# Designing a minibinder for a bacterial polyhydroxyalkanoic acid system protein

The target was a bacterial polyhydroxyalkanoic acid system protein.

Target sequence: MEKIIERKLEAGSSIKLQEKLDSRMNELKKKFGGEEMSYYWGQEKKKLMIKSRYFTGEIHLTPKSLQMWIDIPFLFRPFKGKVVTELTNEINSIVNNGENYENTQQAV

Starting binder sequence: SIELTEEQLAELEERLLEAFAKVIDDEEEAEEYASGLADTVSEAISKGMSIDDIAEQIASFVRGFIVDDMDDDEYNDLYDDVKEVLEEIVAQN

Predicted starting complex, target first:
Amino acid sequence: MEKIIERKLEAGSSIKLQEKLDSRMNELKKKFGGEEMSYYWGQEKKKLMIKSRYFTGEIHLTPKSLQMWIDIPFLFRPFKGKVVTELTNEINSIVNNGENYENTQQAV
Amino acid sequence: SIELTEEQLAELEERLLEAFAKVIDDEEEAEEYASGLADTVSEAISKGMSIDDIAEQIASFVRGFIVDDMDDDEYNDLYDDVKEVLEEIVAQN
């Protein structure tokens, strides 16, 4: 697995992100027909494991950071940039909406 | 192990493009994917990956990352088109 995203989190935001990740995963499951994508949380909800036909992934949460790790199939190596960009946009949307208005103005 | 010739690689790219053009609206994007996948598909075949697995991964990737709102009929048609292309090219060896 390869780390493709690392985001700094504000204090206390990781619990809100767990709830928002659950909600977003349910939306993605509906988009893909419900049976082609699965996810589950590891111990203490520190890792979200994601399994689909076109990648496997893990989202790692600490009090200070969110990381995303993926395993991209060999066939799609030339398109890693597109996959990373799309996943980064999804994660940024979740993180930005998980913070209140004041916190969304903090820089990277 | 099966090694595609340069002529077979060109045929693979052209026929992958024909299949992708049915579901990818942007012609330049379809060309980019067909070109990139022809190379990695050729390598996957030489490594012994099955035609069924290759076709499934391609159709799933297009449905998941490239095309909005691909239905099951479009998915199955893409899978079948890619599978047929690969079977016919591999049979030339």

All structures and binding outcomes here were computed, not measured.

## Acidic residues on helices 2 and 3

The first trial changed binder Glu56 to Asp on helix 3, where the glutamate formed a salt bridge with target Arg53. Predicted binding was about the same, so the starting design remained the parent sequence. The shorter acid still reached Arg53, and binder Lys47 picked up a contact with target Phe74.

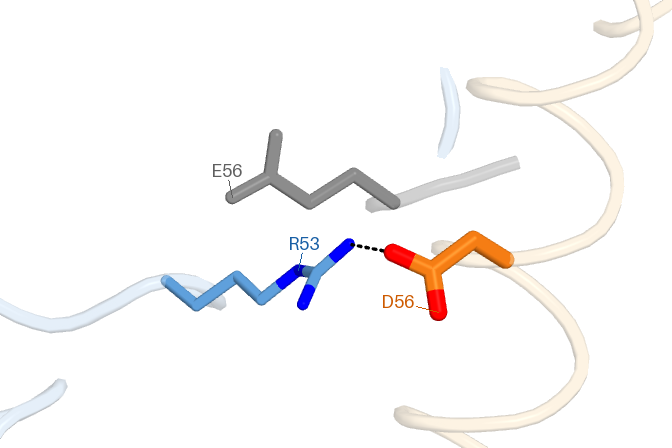
Glu56 to Asp, with the old side chain in gray, the new one in orange and target Arg53 in blue. Each close-up shows one of several predicted models, with close polar atoms joined by dashes; the description keeps to bonds found in a majority of the models.

On helix 2, binder Glu43 lay against target Phe74 and paired with Arg77. Changing Glu43 to Ser left predicted affinity essentially level. Serine lost the salt bridge and only grazed Phe74, suggesting that this ion pair contributed little.

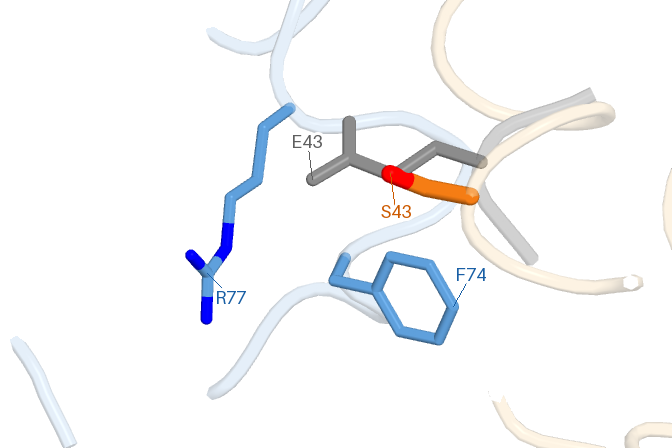
Glu43 to Ser beside target Phe74 and Arg77.

Glu32 to Asp shortened a binder side chain that only brushed target Phe79. Predicted binding held steady. Aspartate was just as peripheral, although binder Glu56 now also rested against target Arg53.

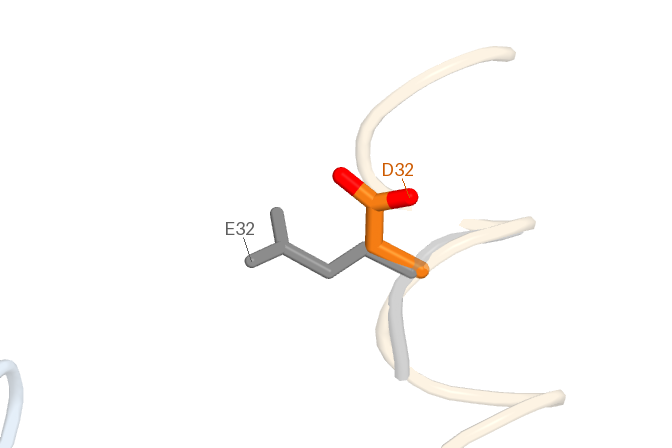
Glu32 to Asp, with no target residue near enough to draw.

## The surface around target Phe76 and Phe79

Binder Phe61 sat among target Phe76, Phe79 and Val83. With Phe61 to Glu, predicted affinity fell. The variant could not be placed reliably, but burying a carboxylate among hydrophobic side chains would probably be costly.

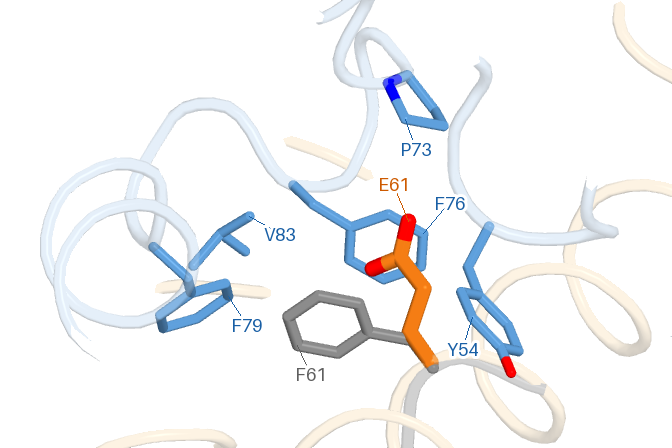
Phe61 to Glu, overlaid on the parent's pose, with target Tyr54, Phe76, Phe79 and Val83.

Leu37 to Met altered the binder's helix 2 contact with target Phe76 and Phe79. The result was a comparable predicted binder. Methionine touched both rings, apparently an adequate substitute of similar size and hydrophobicity.

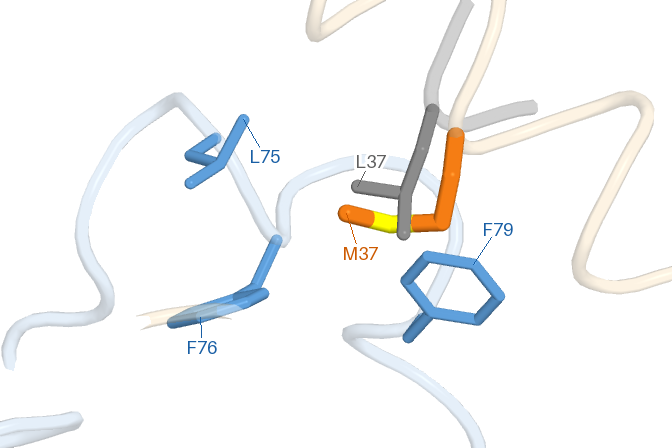
Leu37 to Met near target Leu75, Phe76 and Phe79.

The next trial changed Phe61 to Asn, again replacing the ring that met target Phe76, Phe79 and Val83. Predicted binding was weaker, and no dependable pose emerged. Since asparagine is neutral, lost hydrophobic packing seemed sufficient to do harm without any charge.

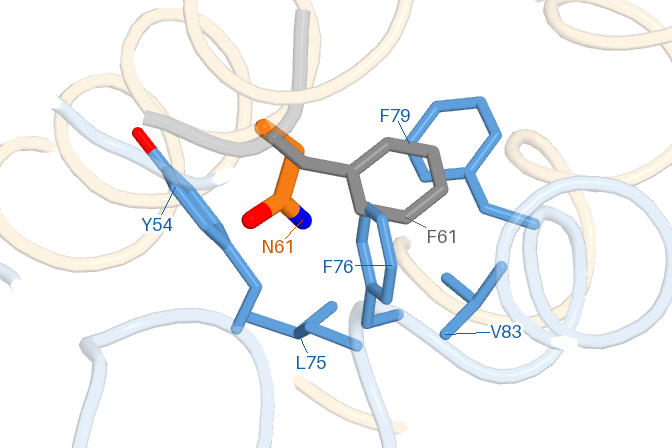
Phe61 to Asn among target Tyr54, Phe76, Phe79 and Val83.

Tyr33 to Arg, Glu43 to Ser and Ile54 to Lys came together in the binder. The tyrosine had contacted target Phe79 and Lys82, the glutamate Phe74 and Arg77, and the isoleucine, faintly, Leu75. Predicted affinity fell sharply, leaving the binding mode uncertain. Ser43 alone had been tolerated, so suspicion rested on the new charges: Arg33 might repel target Lys82, and Lys54 might disturb the binder's own packing.

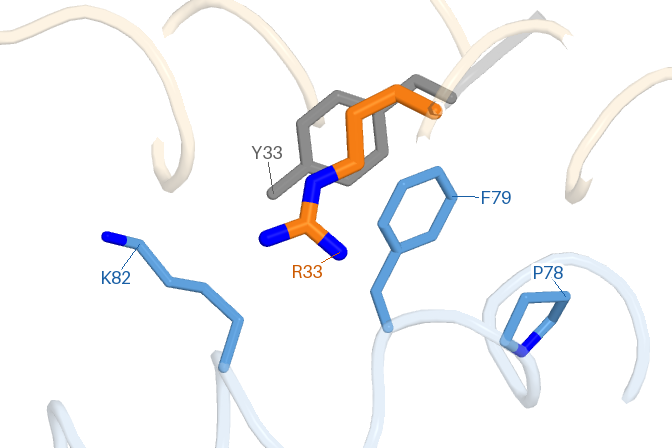
Tyr33 to Arg beside target Pro78, Phe79 and Lys82.

Phe61 to Lys put a long, basic side chain where the ring had met target Phe76, Phe79 and Val83. This was a poorer predicted binder, with no well-defined placement. The patch appeared to disfavor polar groups whatever their charge.

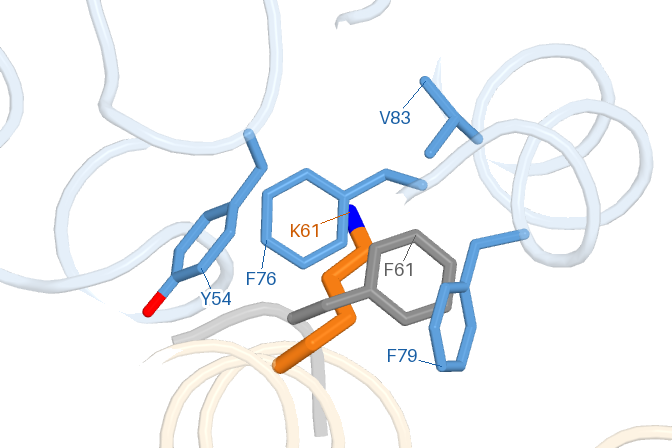
Phe61 to Lys with target Tyr54, Phe76, Phe79 and Val83.

## Helix 3 and the flanking contacts

Another trial combined Glu43 to Met, Ile58 to Met and Ser60 to Pro. In the parent sequence, Glu43 engaged target Phe74 and Arg77, Ile58 skimmed target Phe76, and Ser60 leaned on target Arg53 and Tyr54. Predicted binding hardly moved, despite proline's tendency to strain helices. Met43 and binder Lys47 touched Phe74, Met58 stayed marginal, and Pro60 kept only Tyr54. Gains and losses may have cancelled.

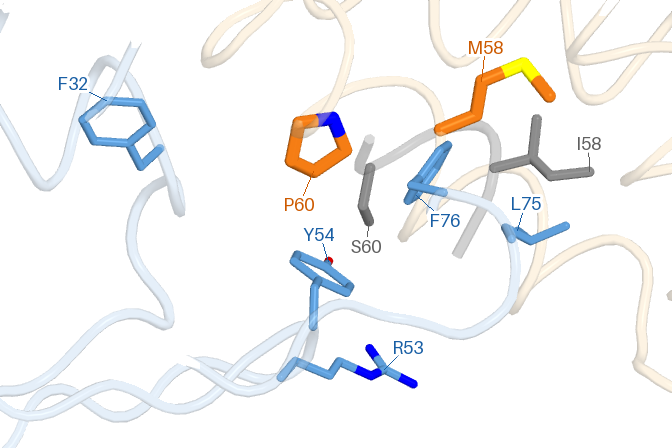
Ser60 to Pro and Ile58 to Met near target Arg53, Tyr54 and Phe76.

Glu43 to Ser was then joined by Phe61 to Arg and Arg63 to Lys. Binder Arg63 had no persistent target partner, whereas Glu43 met target Phe74 and Arg77, and Phe61 the hydrophobic patch. Predicted binding was far weaker, and the contacts could not be assigned. Arg61 was the likeliest cause, given the earlier polar replacements, but it was not tested alone.

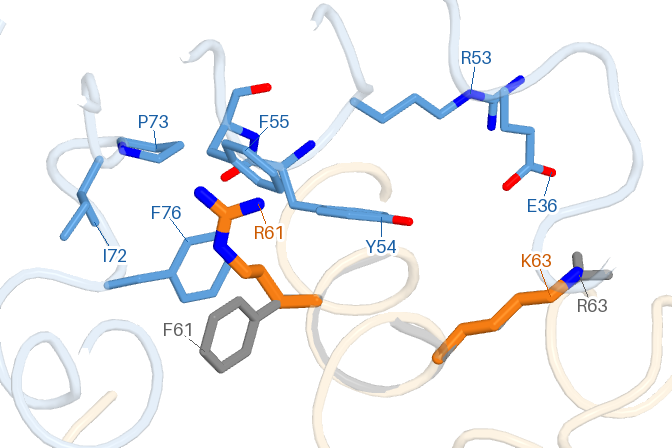
Phe61 to Arg and Arg63 to Lys, overlaid on the parent's pose, with target Arg53, Tyr54, Phe55 and Phe76.

Binder Ile66 just reached target Lys82. Changing Ile66 to Phe made no appreciable difference to predicted affinity. The ring settled against Lys82, but contact with a flexible lysine was perhaps worth little.

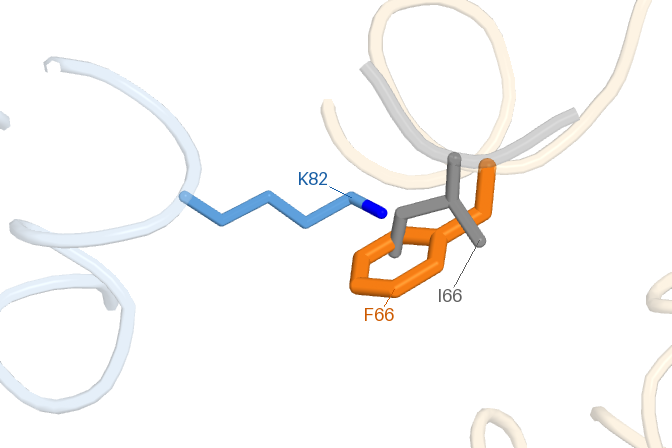
Ile66 to Phe beside target Lys82.

Gly36 to Ala added a methyl group where binder helix 2 passed lightly over target Pro78 and Phe79. Predicted binding stayed much as before. Alanine fitted against Pro78, so there seemed to be room, though no evident reward.

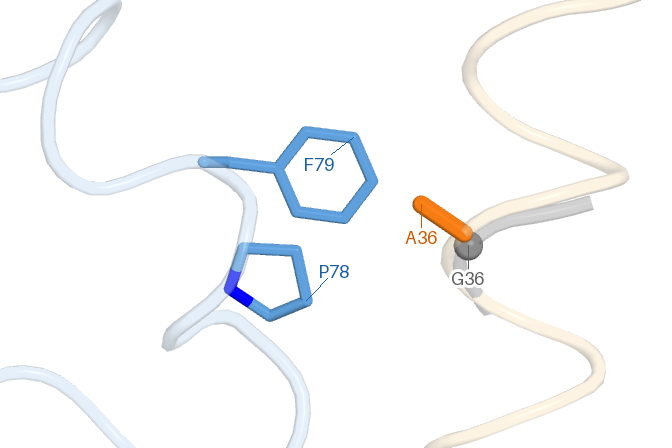
Gly36 to Ala facing target Pro78 and Phe79.

Gln57 to Gly removed a binder side chain lying against target Leu75 and Phe76. Predicted affinity rose, and this variant replaced the starting design as the parent sequence. Glycine scarcely touched Phe76, but contacts appeared elsewhere: binder Leu37 with target Pro78, binder Lys47 with target Phe74, and binder Val62 with target Phe79. The bridge from Glu43 to target Arg77 was lost. Removing a polar side chain may have let the helices seat more closely on this hydrophobic surface.

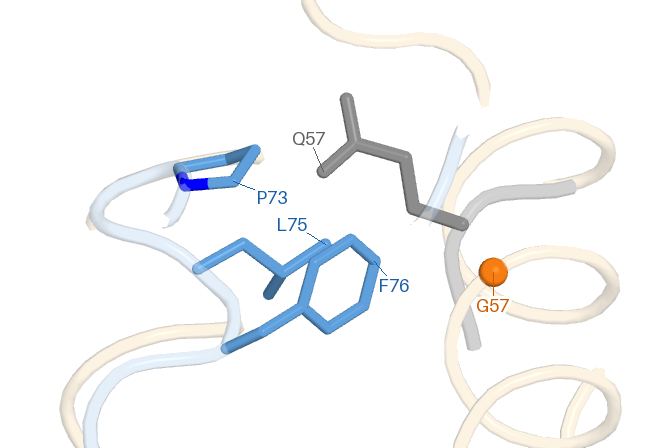
Gln57 to Gly opposite target Pro73, Leu75 and Phe76.

On that background came Glu43 to Arg, Glu56 to Asp and Phe61 to Ile. Glu43 had touched target Phe74; Glu56 had paired with target Arg53 while lying near target Glu36; and Phe61 had contacted target Tyr54, Phe76, Phe79 and Val83. The combination was a better predicted binder, and all three changes entered the parent sequence.

Arg43 kept the Phe74 contact despite approaching the like charge of target Arg77. Asp56 retained its salt bridge without crowding Glu36, and Ile61 held the aromatic contacts while giving up Val83. Less repulsion between acids or a better hydrophobic fit could explain the gain, but no single change could be credited.

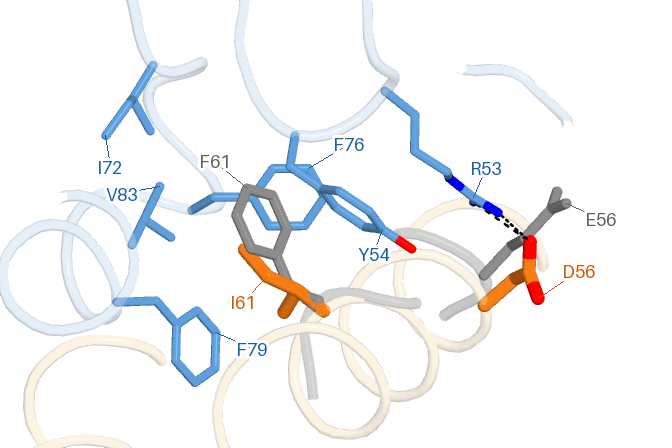
Phe61 to Ile and Glu56 to Asp with target Arg53, Tyr54, Phe76, Phe79 and Val83.

## Helix 1, behind the contact face

Glu18 to Ala changed a binder residue with no lasting target contact. Predicted affinity was effectively unchanged. Alanine had no steady partner either, which probably explained the indifference.

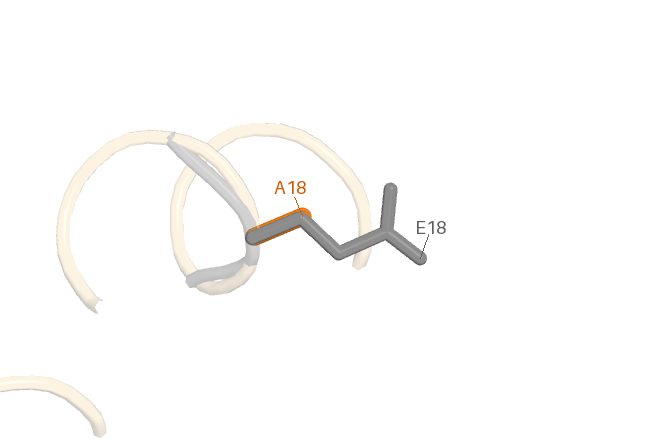
Glu18 to Ala, with no target residue close enough to show.

## The surface around target Phe32, Arg53 and Tyr54

Asp56 to Gln removed the binder charge paired with target Arg53. Predicted binding was similar, and the parent sequence kept aspartate. Glutamine hydrogen-bonded to Arg53, apparently a sufficient substitute. Meanwhile, binder Phe65 traded target Tyr54 for Leu87, and binder Ser60 lost a backbone hydrogen bond with Tyr54.

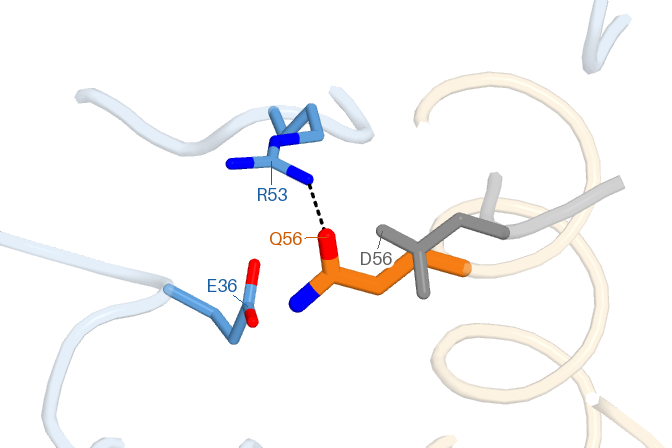
Asp56 to Gln near target Glu36 and Arg53.

Ser60 to Thr, Ile61 to Gly and Phe65 to Tyr were tried together. The serine had hydrogen-bonded to target Arg53 and Tyr54, the isoleucine had met Tyr54, Phe76 and Phe79, and the phenylalanine had nestled among Phe32, Tyr54, Val83 and Glu86. This was a much poorer predicted binder, without a trustworthy pose. Stripping the side chain from position 61 plausibly left a cavity, although the other changes could have contributed.

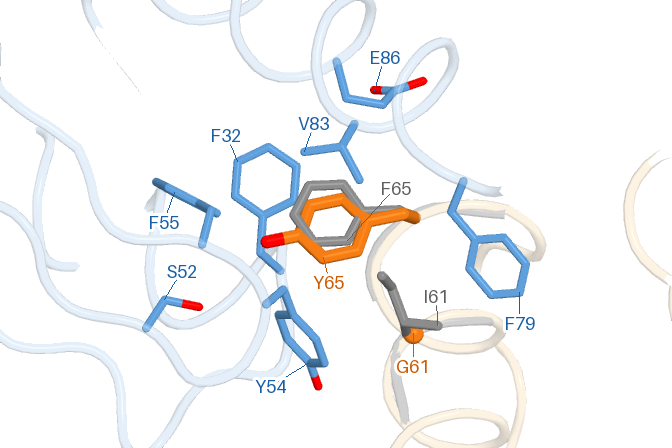
Phe65 to Tyr and Ile61 to Gly, overlaid on the parent's pose, with target Phe32, Tyr54, Phe79, Val83 and Glu86.

Binder Gly64 made only glancing contact with target Lys31 and Phe32. With Gly64 to Val, predicted binding was stronger, and the change joined the parent sequence. Valine pressed against target Phe32 and Tyr54, probably covering enough aromatic surface to outweigh the loss of binder Ser60's backbone hydrogen bond with Tyr54.

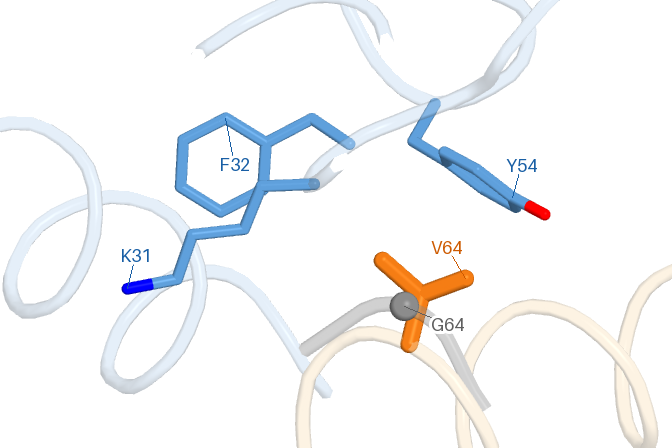
Gly64 to Val beside target Lys31, Phe32 and Tyr54.

Phe65 to Asn replaced the binder ring lying among target Phe32, Tyr54, Val83 and Glu86. Predicted affinity fell steeply, and the change was not kept. No reliable complex was obtained, but a small polar amide was unlikely to replace the ring's broad nonpolar contact.

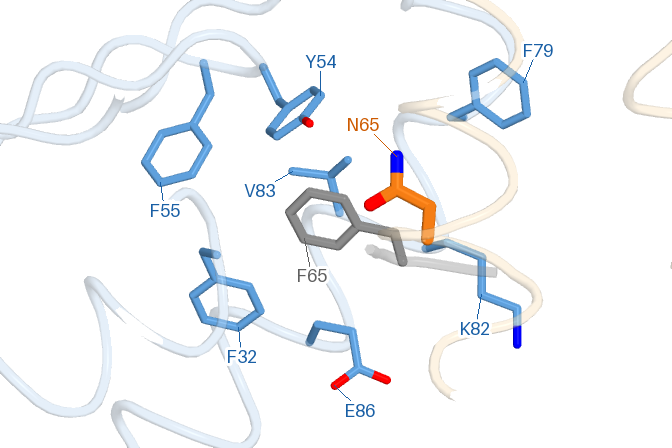
Phe65 to Asn, overlaid on the parent's pose, with target Phe32, Tyr54, Val83 and Glu86.

## The whole interface

The best design carried Glu43 to Arg, Glu56 to Asp, Gln57 to Gly, Phe61 to Ile and Gly64 to Val. It was a far better predicted binder than the starting design, with a confidently modelled interface.

Final binder sequence: SIELTEEQLAELEERLLEAFAKVIDDEEEAEEYASGLADTVSRAISKGMSIDDIADGIASIVRVFIVDDMDDDEYNDLYDDVKEVLEEIVAQN

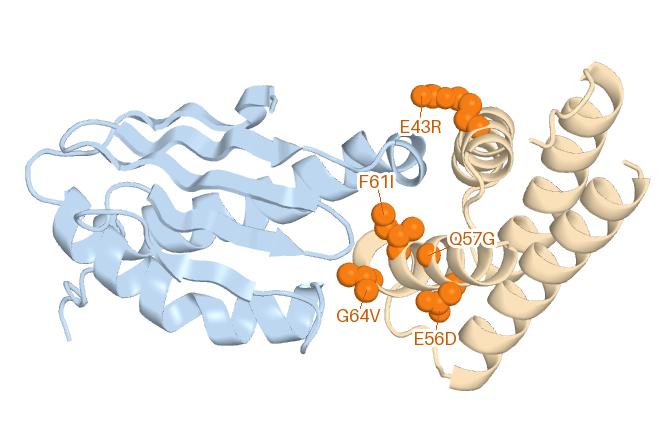
The final complex, with the target in pale blue, the binder in pale orange and side chains that differ from the start as orange spheres.

The predictions favored a hydrophobic face on binder helices 2 and 3. Positions 61 and 65 were its clearest anchors: isoleucine or phenylalanine at 61 against target Tyr54, Phe76 and Phe79, and phenylalanine at 65 against target Phe32, Tyr54 and Val83. Size preferences were local, with valine favored over glycine at 64, but glycine over glutamine at 57. On helix 2, Tyr33 and Leu37 covered target Pro78 and Phe79, while Thr40 hydrogen-bonded to the backbone of target Leu75.

The edges were more permissive. Binder position 56 could meet target Arg53 with an acid or an amide, and position 43 needed no salt bridge. The predictions argued against polar or charged side chains at 61 and a small polar one at 65. On the less direct evidence of combined changes, they also discouraged glycine at 61 and positive charges at binder positions 33 and 54.